# Variants of a minibinder against a Methylothermaceae HflD homolog

The starting design was a largely helical, 69-residue minibinder docked on the high frequency lysogenization protein HflD homolog from Methylothermaceae.

Target: MLQSTRNQAIALAGLSQAIDLVQQVAKTGEPDEAAMATSIASTLKVDAASTEDVYGGLKNLRPGLEILRRQLGAQGQIDPEHARYSAQLMLLQGKLSASTEARKRVRAGVERAAAIARDQGVLDETVLEILADTYHEHISPLGPKIIITGERRHLSERSNACRIRALLLAGIRSALLWRQCGGARWKFLFNRKRLLHEVDSLLREINAD

Starting design: SEEDDEELLYRLYDWEEDPEIQEVLKRYKDDPDEDDEKIMEILRKINKEMIKVEKRLQKYNGGIGFLEI

A model of the two together, with the target as the first chain:
């Protein structure tokens, strides 16, 4: 079933992975490229057969599952910067879902990017630029802009701003999937223990392969 | 001071502990219908304060960067 706590955890792992990659770009300029390819590819995949299939299989979400586990409070203090970006993307996703025109424009941008990615790969500069422009023109105006903190030398590079915008779009794709799986902010606040159990179960599943 | 502004930025990132945000989150708990206009307004206020703090932090440490997206 599309609606389940397991599928909600998978989508939240996708969201967490995209946000951590934003933080990697902002702070190091050198994101985990395999994880980034997963997140960008998930944005281009409009007709997935299952929740895992959006990400090309559960193994591709190990980084996101580890970060989600931390953010659910499993051990130690959560990263409030990550939590803020996550909350803002969930709200932007809601605004996007409420705007037929914005959704139409985003779909068009995603389709253009997907056509190029089939030949050039999902991390191709033109693919990332189309996704970044799509976010900038059609999603960013829907709410307050997100303020990304990091190293000036990395944030001042245009290519890194493009990577960050594309990853934020990937985060919104995961937030939409989370809503489609029955996710809601109030459920997140009150189902944390069940979500954490699902995350641990998913990680054990990955380790058994 | 730089230390005071770093602590303020940390608190601004921890926005869900804000009393106004806590009241909105209680409403989400009692009413599952989405009503995010109050949260969006609070986030606008927080963003304004973050910009002020970030500009001061950049004066202390020119290596810190911020990207409005």
């Amino acid at each position: 079933m599309l609606q389940s706590t397991r599928n909600q955890a998978i989508a939240l792992a996708g969201l967490s992975q995209a946000i951590d990659l934003v933080q990697q770009v902002a702070k190091t300029g050198e994101p985990d490229e395999a994880a980034m390819a997963t997140s960008i590819a998930s944005t281009l995949k409009v007709d997935a057969a299952s929740t895992e299939d959006v990400y090309g299989g559960l193994k591709n979400l190990r980084p996101g599952l580890e970060i989600l586990r931390r953010q659910l409070g499993a051990q130690g203090q959560i990263d409030p910067e990550h939590a803020r970006y996550s909350a803002q993307l969930m709200l932007l996703q809601g605004k996007l879902s409420a705007s037929t025109e914005a959704r139409k424009r985003v779909r068009a941008g995603v389709e253009r990017a997907a056509a190029i990615a089939r030949d050039q790969g999902v991390l191709d500069e033109t693919v990332l630029e189309i996704l970044a422009d799509t976010y900038h023109e059609h999603i960013s105006p829907l709410g307050p802009k997100i303020i990304i903190t990091g190293e000036r030398r990395h944030l001042s590079e245009r290519s890194n701003a493009c990577r960050i915008r594309a990853l934020l779009l990937a985060g919104i794709r995961s937030a939409l999937l989370w809503r489609q799986c029955g996710g809601a902010r109030w459920k997140f606040l009150f189902n944390r223990k069940r979500l954490l159990h699902e995350v641990d179960s998913l990680l054990r599943e990955i380790n058994a392969d | 001071s730089e230390e005071d502004d770093e602590e303020l930025l940390y608190r601004l990132y921890d926005w869900e502990e804000d009393p106004e945000i806590q009241e909105v989150l209680k409403r989400y708990k009692d009413d599952p219908d989405e009503d995010d206009e109050k949260i969006m307004e609070i986030l606008r206020k927080i963003n304004k304060e973050m910009i002020k703090v970030e500009k001061r932090l950049q004066k202390y440490n020119g290596g810190i960067g911020f990207l409005e997206i």

The binder's first helix and the following loop lay against target Pro80, Glu81 and Arg84, while its third helix crossed target Leu91, Pro144 and Ile147. Its C-terminal segment paired, backbone to backbone, with the target from Ile146 to Gly150.

All complexes were modeled, and all outcomes were predictions rather than measurements. Each variant was made from the best design so far. Below, residues numbered up to 69 are the binder's, and higher numbers are the target's.

## Leu12 to Asp and Leu67 to Ile

Leu12, in the first helix, grazed Arg84, while strand residue Leu67 paired with Ile148 and rested on Leu155 and Ala161. Predicted affinity fell, and no reliable pose emerged. Aspartate may have unsettled the helix, or isoleucine's branching may have fitted poorly.

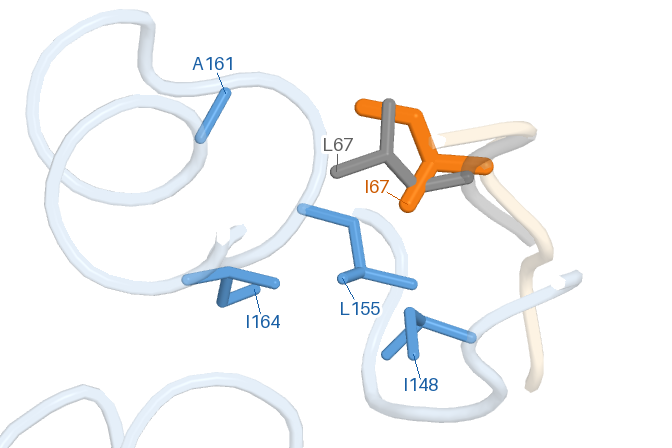
Leu67 to Ile near Ile148, Leu155 and Ala161, with the old side chain gray, the new one orange and target residues blue. Each close-up shows one of several predicted models, with close polar atoms joined by dashes; the discussion ignores those that don't recur across predictions.

## Asn47 to Gln and Gly63 to Thr

Asn47, in the third helix, touched Ile147 and hydrogen-bonded to Arg84 and the Lys145 backbone. Loop residue Gly63 shared a backbone hydrogen bond with Arg152. The variant ranked worse and could not be placed confidently. A longer amide or a stiffer loop could have been responsible.

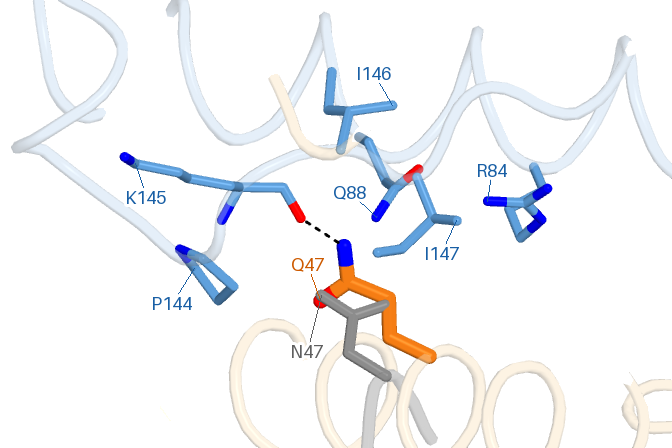
Asn47 to Gln near Arg84, Lys145 and Ile147.

## Tyr13 to Leu and Asn47 to Asp

Tyr13, in the first helix, lay against Pro80, Glu81 and Arg84 and hydrogen-bonded to Glu81 and Thr149. Asn47 linked Arg84 and Lys145. Predicted affinity fell sharply, leaving the pose uncertain. Lost ring packing and a partly buried charge were both plausible causes.

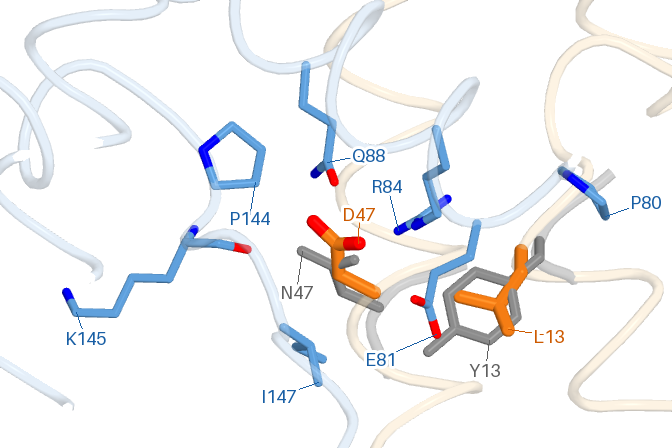
Tyr13 to Leu and Asn47 to Asp, overlaid on the earlier pose near Pro80, Arg84 and Ile147.

## Trp15 to Lys and Lys29 to Leu

Both positions lay in loops, Trp15 contacting Arg84, Ala87 and Arg185, and Lys29 brushing Trp186. The mutations were predicted to impair binding and gave no dependable complex. A lysine between two arginines may have replaced packing with repulsion.

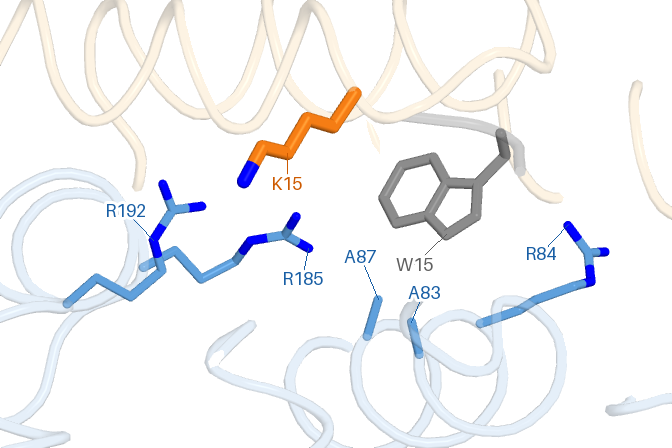
Trp15 to Lys, overlaid on the earlier pose near Arg84, Ala87 and Arg185.

## Tyr13 to Phe and Ile46 to Gln

Tyr13 combined ring packing with hydrogen bonds, whereas Ile46, in the third helix, scarcely reached Arg84. This variant ranked far better and became the best design so far.

Phe13 lost the hydrogen bonds but nestled against Pro80, Glu81, Arg84, Tyr85 and Thr149. Gln46 and the Leu12 backbone hydrogen-bonded to Arg84, and the Ile69 backbone to Ser140. The hydroxyl thus seemed dispensable, and an amide probably suited arginine better than isoleucine had, although neither mutation was tested alone.

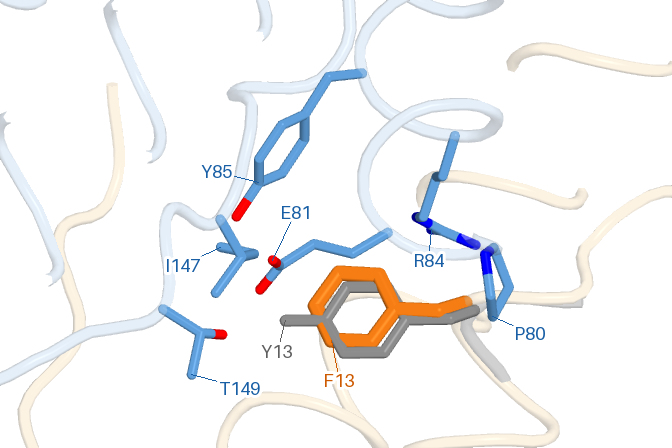
Tyr13 to Phe among Pro80, Glu81, Arg84, Tyr85 and Thr149.

## Gly65 to Asn and Phe66 to Ala

In the strand, Gly65 paired with Gly150 and Phe66 covered Ile147. By the model, binding became much less likely, with no settled pose. Asparagine may have crowded the pairing, or alanine left Ile147 exposed.

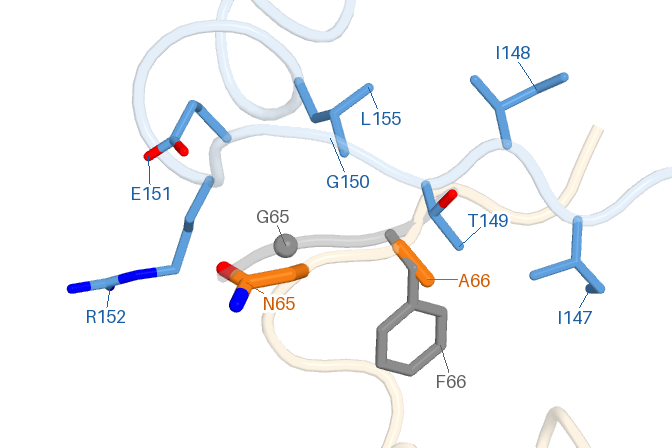
Gly65 to Asn and Phe66 to Ala beside Ile147, Thr149 and Gly150.

## Leu43 to Arg and Ile69 to Leu

Leu43, in the third helix, lightly touched Arg84, Gln88, Leu91 and Pro144. Terminal Ile69 sat among Tyr135, Ile164, Arg165 and Leu168. Predicted affinity fell steeply, and placement was unreliable. Arginine may have repelled Arg84, or leucine mismatched the largely nonpolar pocket.

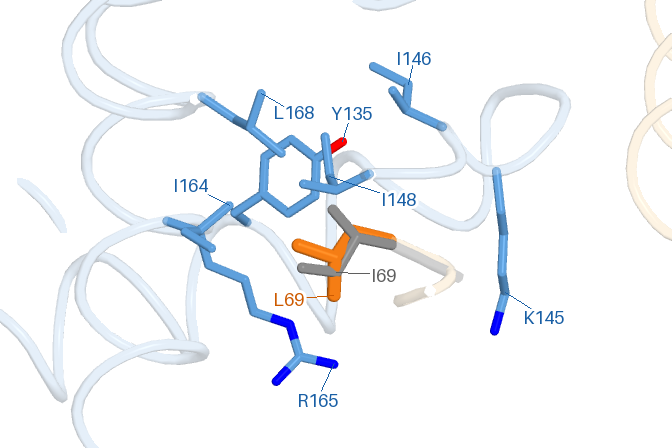
Ile69 to Leu among Tyr135, Ile164, Arg165 and Leu168.

## Tyr10 to Arg and Gly63 to Asn

Tyr10, in the first helix, leaned on Pro80, and Gly63 bonded to the Arg152 backbone. The ranking was essentially unchanged, and the variant was not kept. Arg10 only skimmed Pro80, while Asn63 preserved the backbone bond, suggesting some tolerance at both positions.

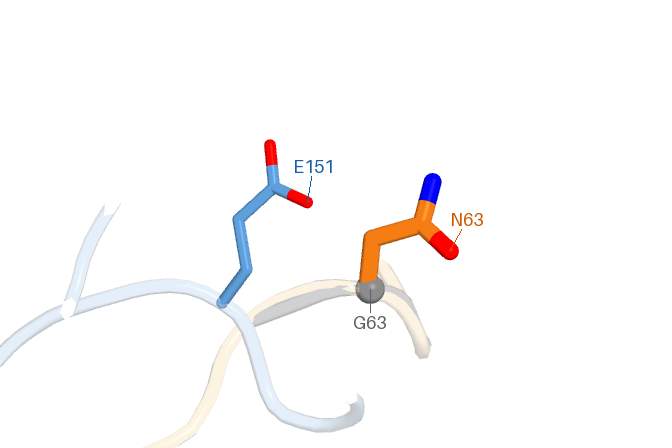
Gly63 to Asn beside Glu151.

## Phe13 to Met and Asp36 to Tyr

Phe13 occupied the patch around Pro80. Asp36, in the third helix, touched Leu91 and formed a salt bridge with Arg185. The variant ranked far worse and lacked a trustworthy pose, perhaps through loss of the flat ring, the charge pair or both.

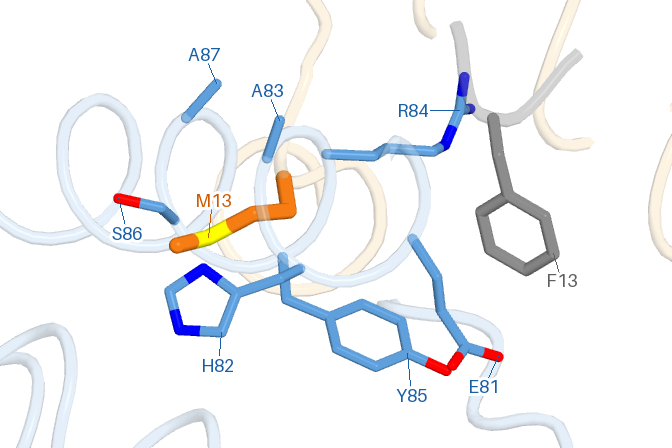
Phe13 to Met, overlaid on the earlier pose near Glu81, Arg84 and Tyr85.

## Glu37 to Tyr and Arg44 to Val

Along the third helix, Glu37 formed a salt bridge with Lys95 and Arg44 lay on Pro144. The pair was predicted to impair binding severely, and docking was uncertain. Tyrosine could not supply the negative charge, and valine, short and unfavorable in helices, may have added to the cost.

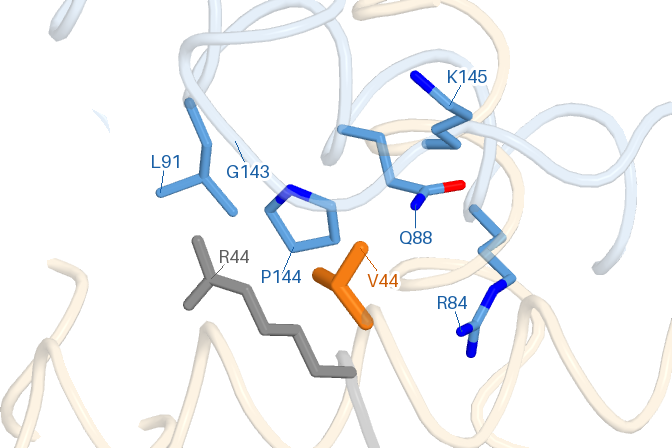
Arg44 to Val, overlaid on the earlier pose near Gly143, Pro144 and Lys145.

## Trp15 to Tyr and Gln58 to Glu

Trp15 covered Arg84 and Ala87, while Gln58, late in the third helix, just reached Arg152. A large fall in predicted affinity followed, without a reliable pose. Tryptophan's broad ring may have mattered, although an effect of the new glutamate could not be excluded.

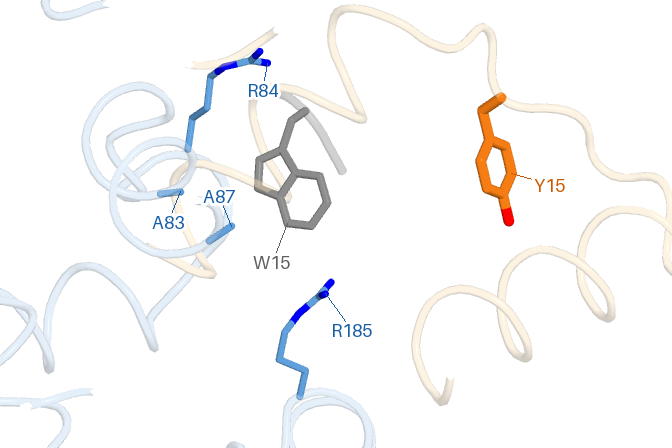
Trp15 to Tyr, overlaid on the earlier pose near Ala83, Arg84 and Ala87.

## Leu43 to Phe and Glu54 to Leu

Leu43 made only glancing contacts around Gln88, and Glu54, further along the helix, touched and hydrogen-bonded to Thr149. Predicted affinity rose, and both mutations were carried forward.

Phe43 pressed against Arg84, Gln88 and Leu91, while Leu54 met Thr149 without a hydrogen bond. Ile39 also settled onto Leu91, and Phe66 onto Thr149. The ring probably filled space that leucine had left open, though either mutation could have contributed.

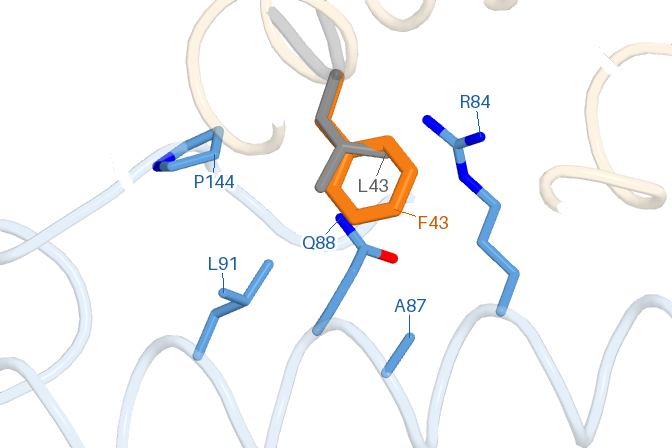
Leu43 to Phe near Arg84, Gln88 and Leu91.

## Asn47 to Asp and Ile69 to Lys

Asn47 still contacted Arg84, Lys145 and Ile147, and Ile69 filled its pocket, with backbone bonds to Ser140 and Ile146. The model made this variant far less likely to bind and could not position it confidently. Both mutations put charge by nonpolar surfaces, where shedding water was probably costly.

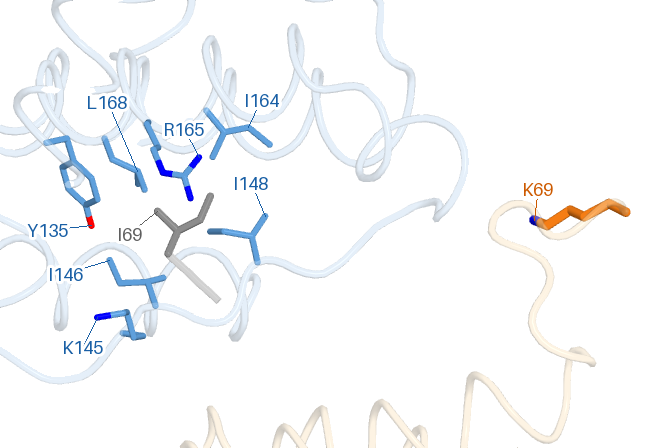
Ile69 to Lys, overlaid on the earlier pose near Tyr135, Ile164, Arg165 and Leu168.

## Asp35 to Ala and Asn47 to Phe

Asp35, early in the third helix, grazed Arg185, and Asn47 hydrogen-bonded to Arg84 and Lys145. The variant ranked better and became the best design so far.

Ala35 remained marginal, while Phe47 gave up the hydrogen bonds and lay against Lys145 and Ile147. Packing of Ile39 against Leu91 and Glu68 against Ile147 was lost. A ring may have suited Ile147 and the hydrocarbon stem of Lys145, though alanine could also have helped the helix.

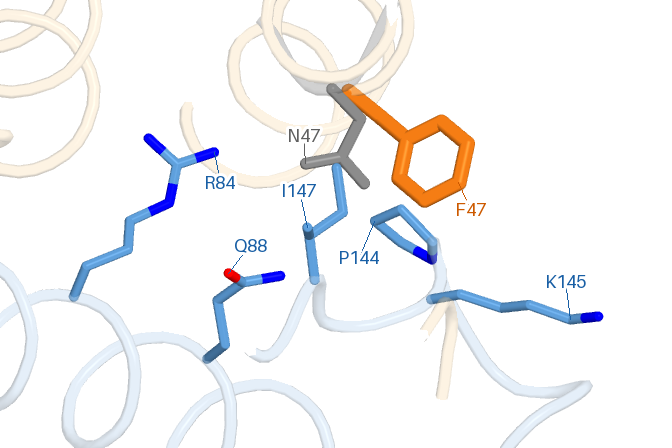
Asn47 to Phe near Arg84, Lys145 and Ile147.

## Ile39 to Trp and Gly62 to Ala

Ile39, in the third helix, now only brushed Leu91 and Arg185, and the loop backbone at Gly62 bonded to Arg152. Predicted affinity fell. Yet Trp39 engaged both neighbors, Ala62 kept its bond, and Leu25 and Lys29 gained packing against Leu189 and Trp186, respectively. The contacts did not explain the decline.

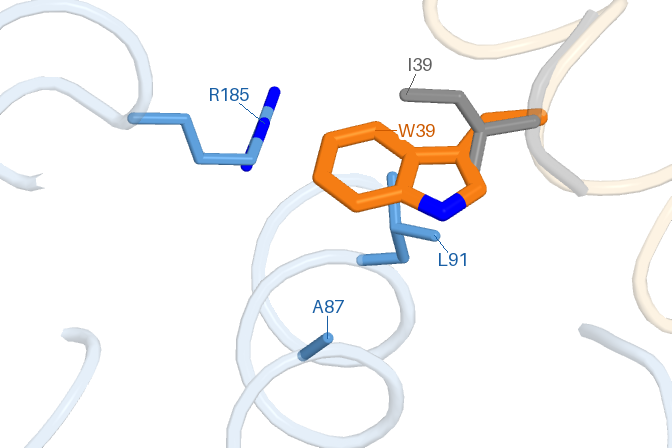
Ile39 to Trp near Ala87, Leu91 and Arg185.

## Ile39 to Lys and Leu54 to Lys

Ile39 bordered Leu91 and Arg185, and Leu54 rested on Thr149. With two lysines, the design ranked far worse and had no well-defined pose. Added positive charge probably sat poorly against this arginine-rich face.

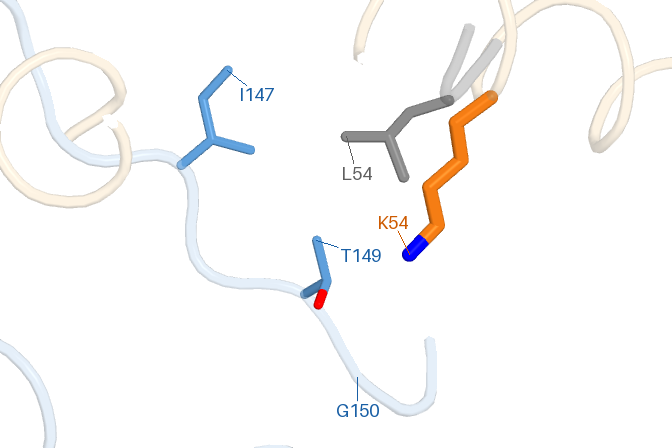
Leu54 to Lys, overlaid on the earlier pose near Ile147, Thr149 and Gly150.

## Phe13 to Val and Ala35 to Trp

Phe13 contacted Pro80, Glu81, Arg84 and Thr149, while Ala35 hardly met Arg185. The mutations were predicted to impair binding greatly. Val13 retained only Pro80 and Glu81. New packing of Trp35 against Arg185, Leu25 against Leu189 and Ile39 against Leu91 apparently could not offset the missing ring, though Trp35 may have carried its own cost.

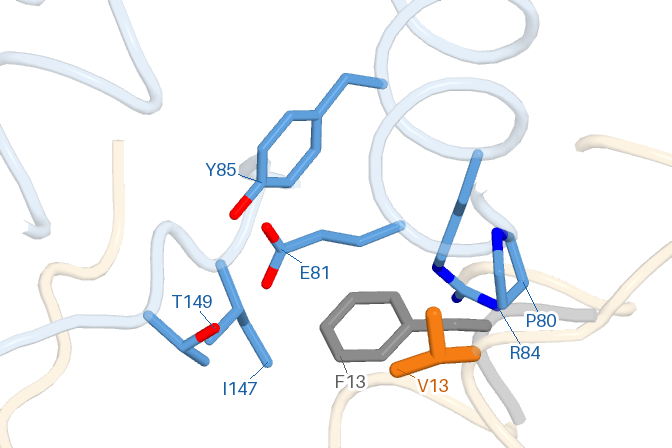
Phe13 to Val near Pro80, Glu81, Arg84 and Thr149.

## The final design and what the predictions favored

The best design overall carried Tyr13 to Phe, Asp35 to Ala, Leu43 to Phe, Ile46 to Gln, Asn47 to Phe and Glu54 to Leu. It ranked far better than the start, with a confidently modeled interface.

Final design: SEEDDEELLYRLFDWEEDPEIQEVLKRYKDDPDEADEKIMEIFRKQFKEMIKVLKRLQKYNGGIGFLEI

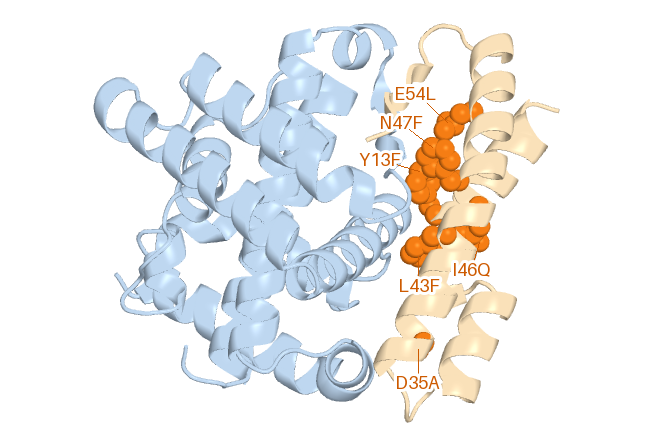
The final complex, with the target pale blue, the binder pale orange and side chains that differ from the start as orange spheres.

Because mutations came in pairs, preferences at single positions remained inferences. The predictions favored aromatic side chains around target Arg84, namely Phe13, Trp15 and Phe43, with Gln46 as its hydrogen-bonding partner. Along target Lys145 to Thr149, they favored nonpolar cover from Phe47, Leu54 and Phe66. The best design also retained the paired strand with Gly65 and Leu67, Ile69 in its pocket, and acidic Asp36 and Glu37 opposite target Arg185 and Lys95.

The predictions disfavored variants that removed the rings at binder positions 13 or 66, shrank Trp15, broke those salt bridges, placed aspartate at 47, or added positive charge at 15, 39, 43, 54 or 69. Bulk alone was insufficient, since variants with tryptophan at 35 or 39 gained contacts yet ranked worse.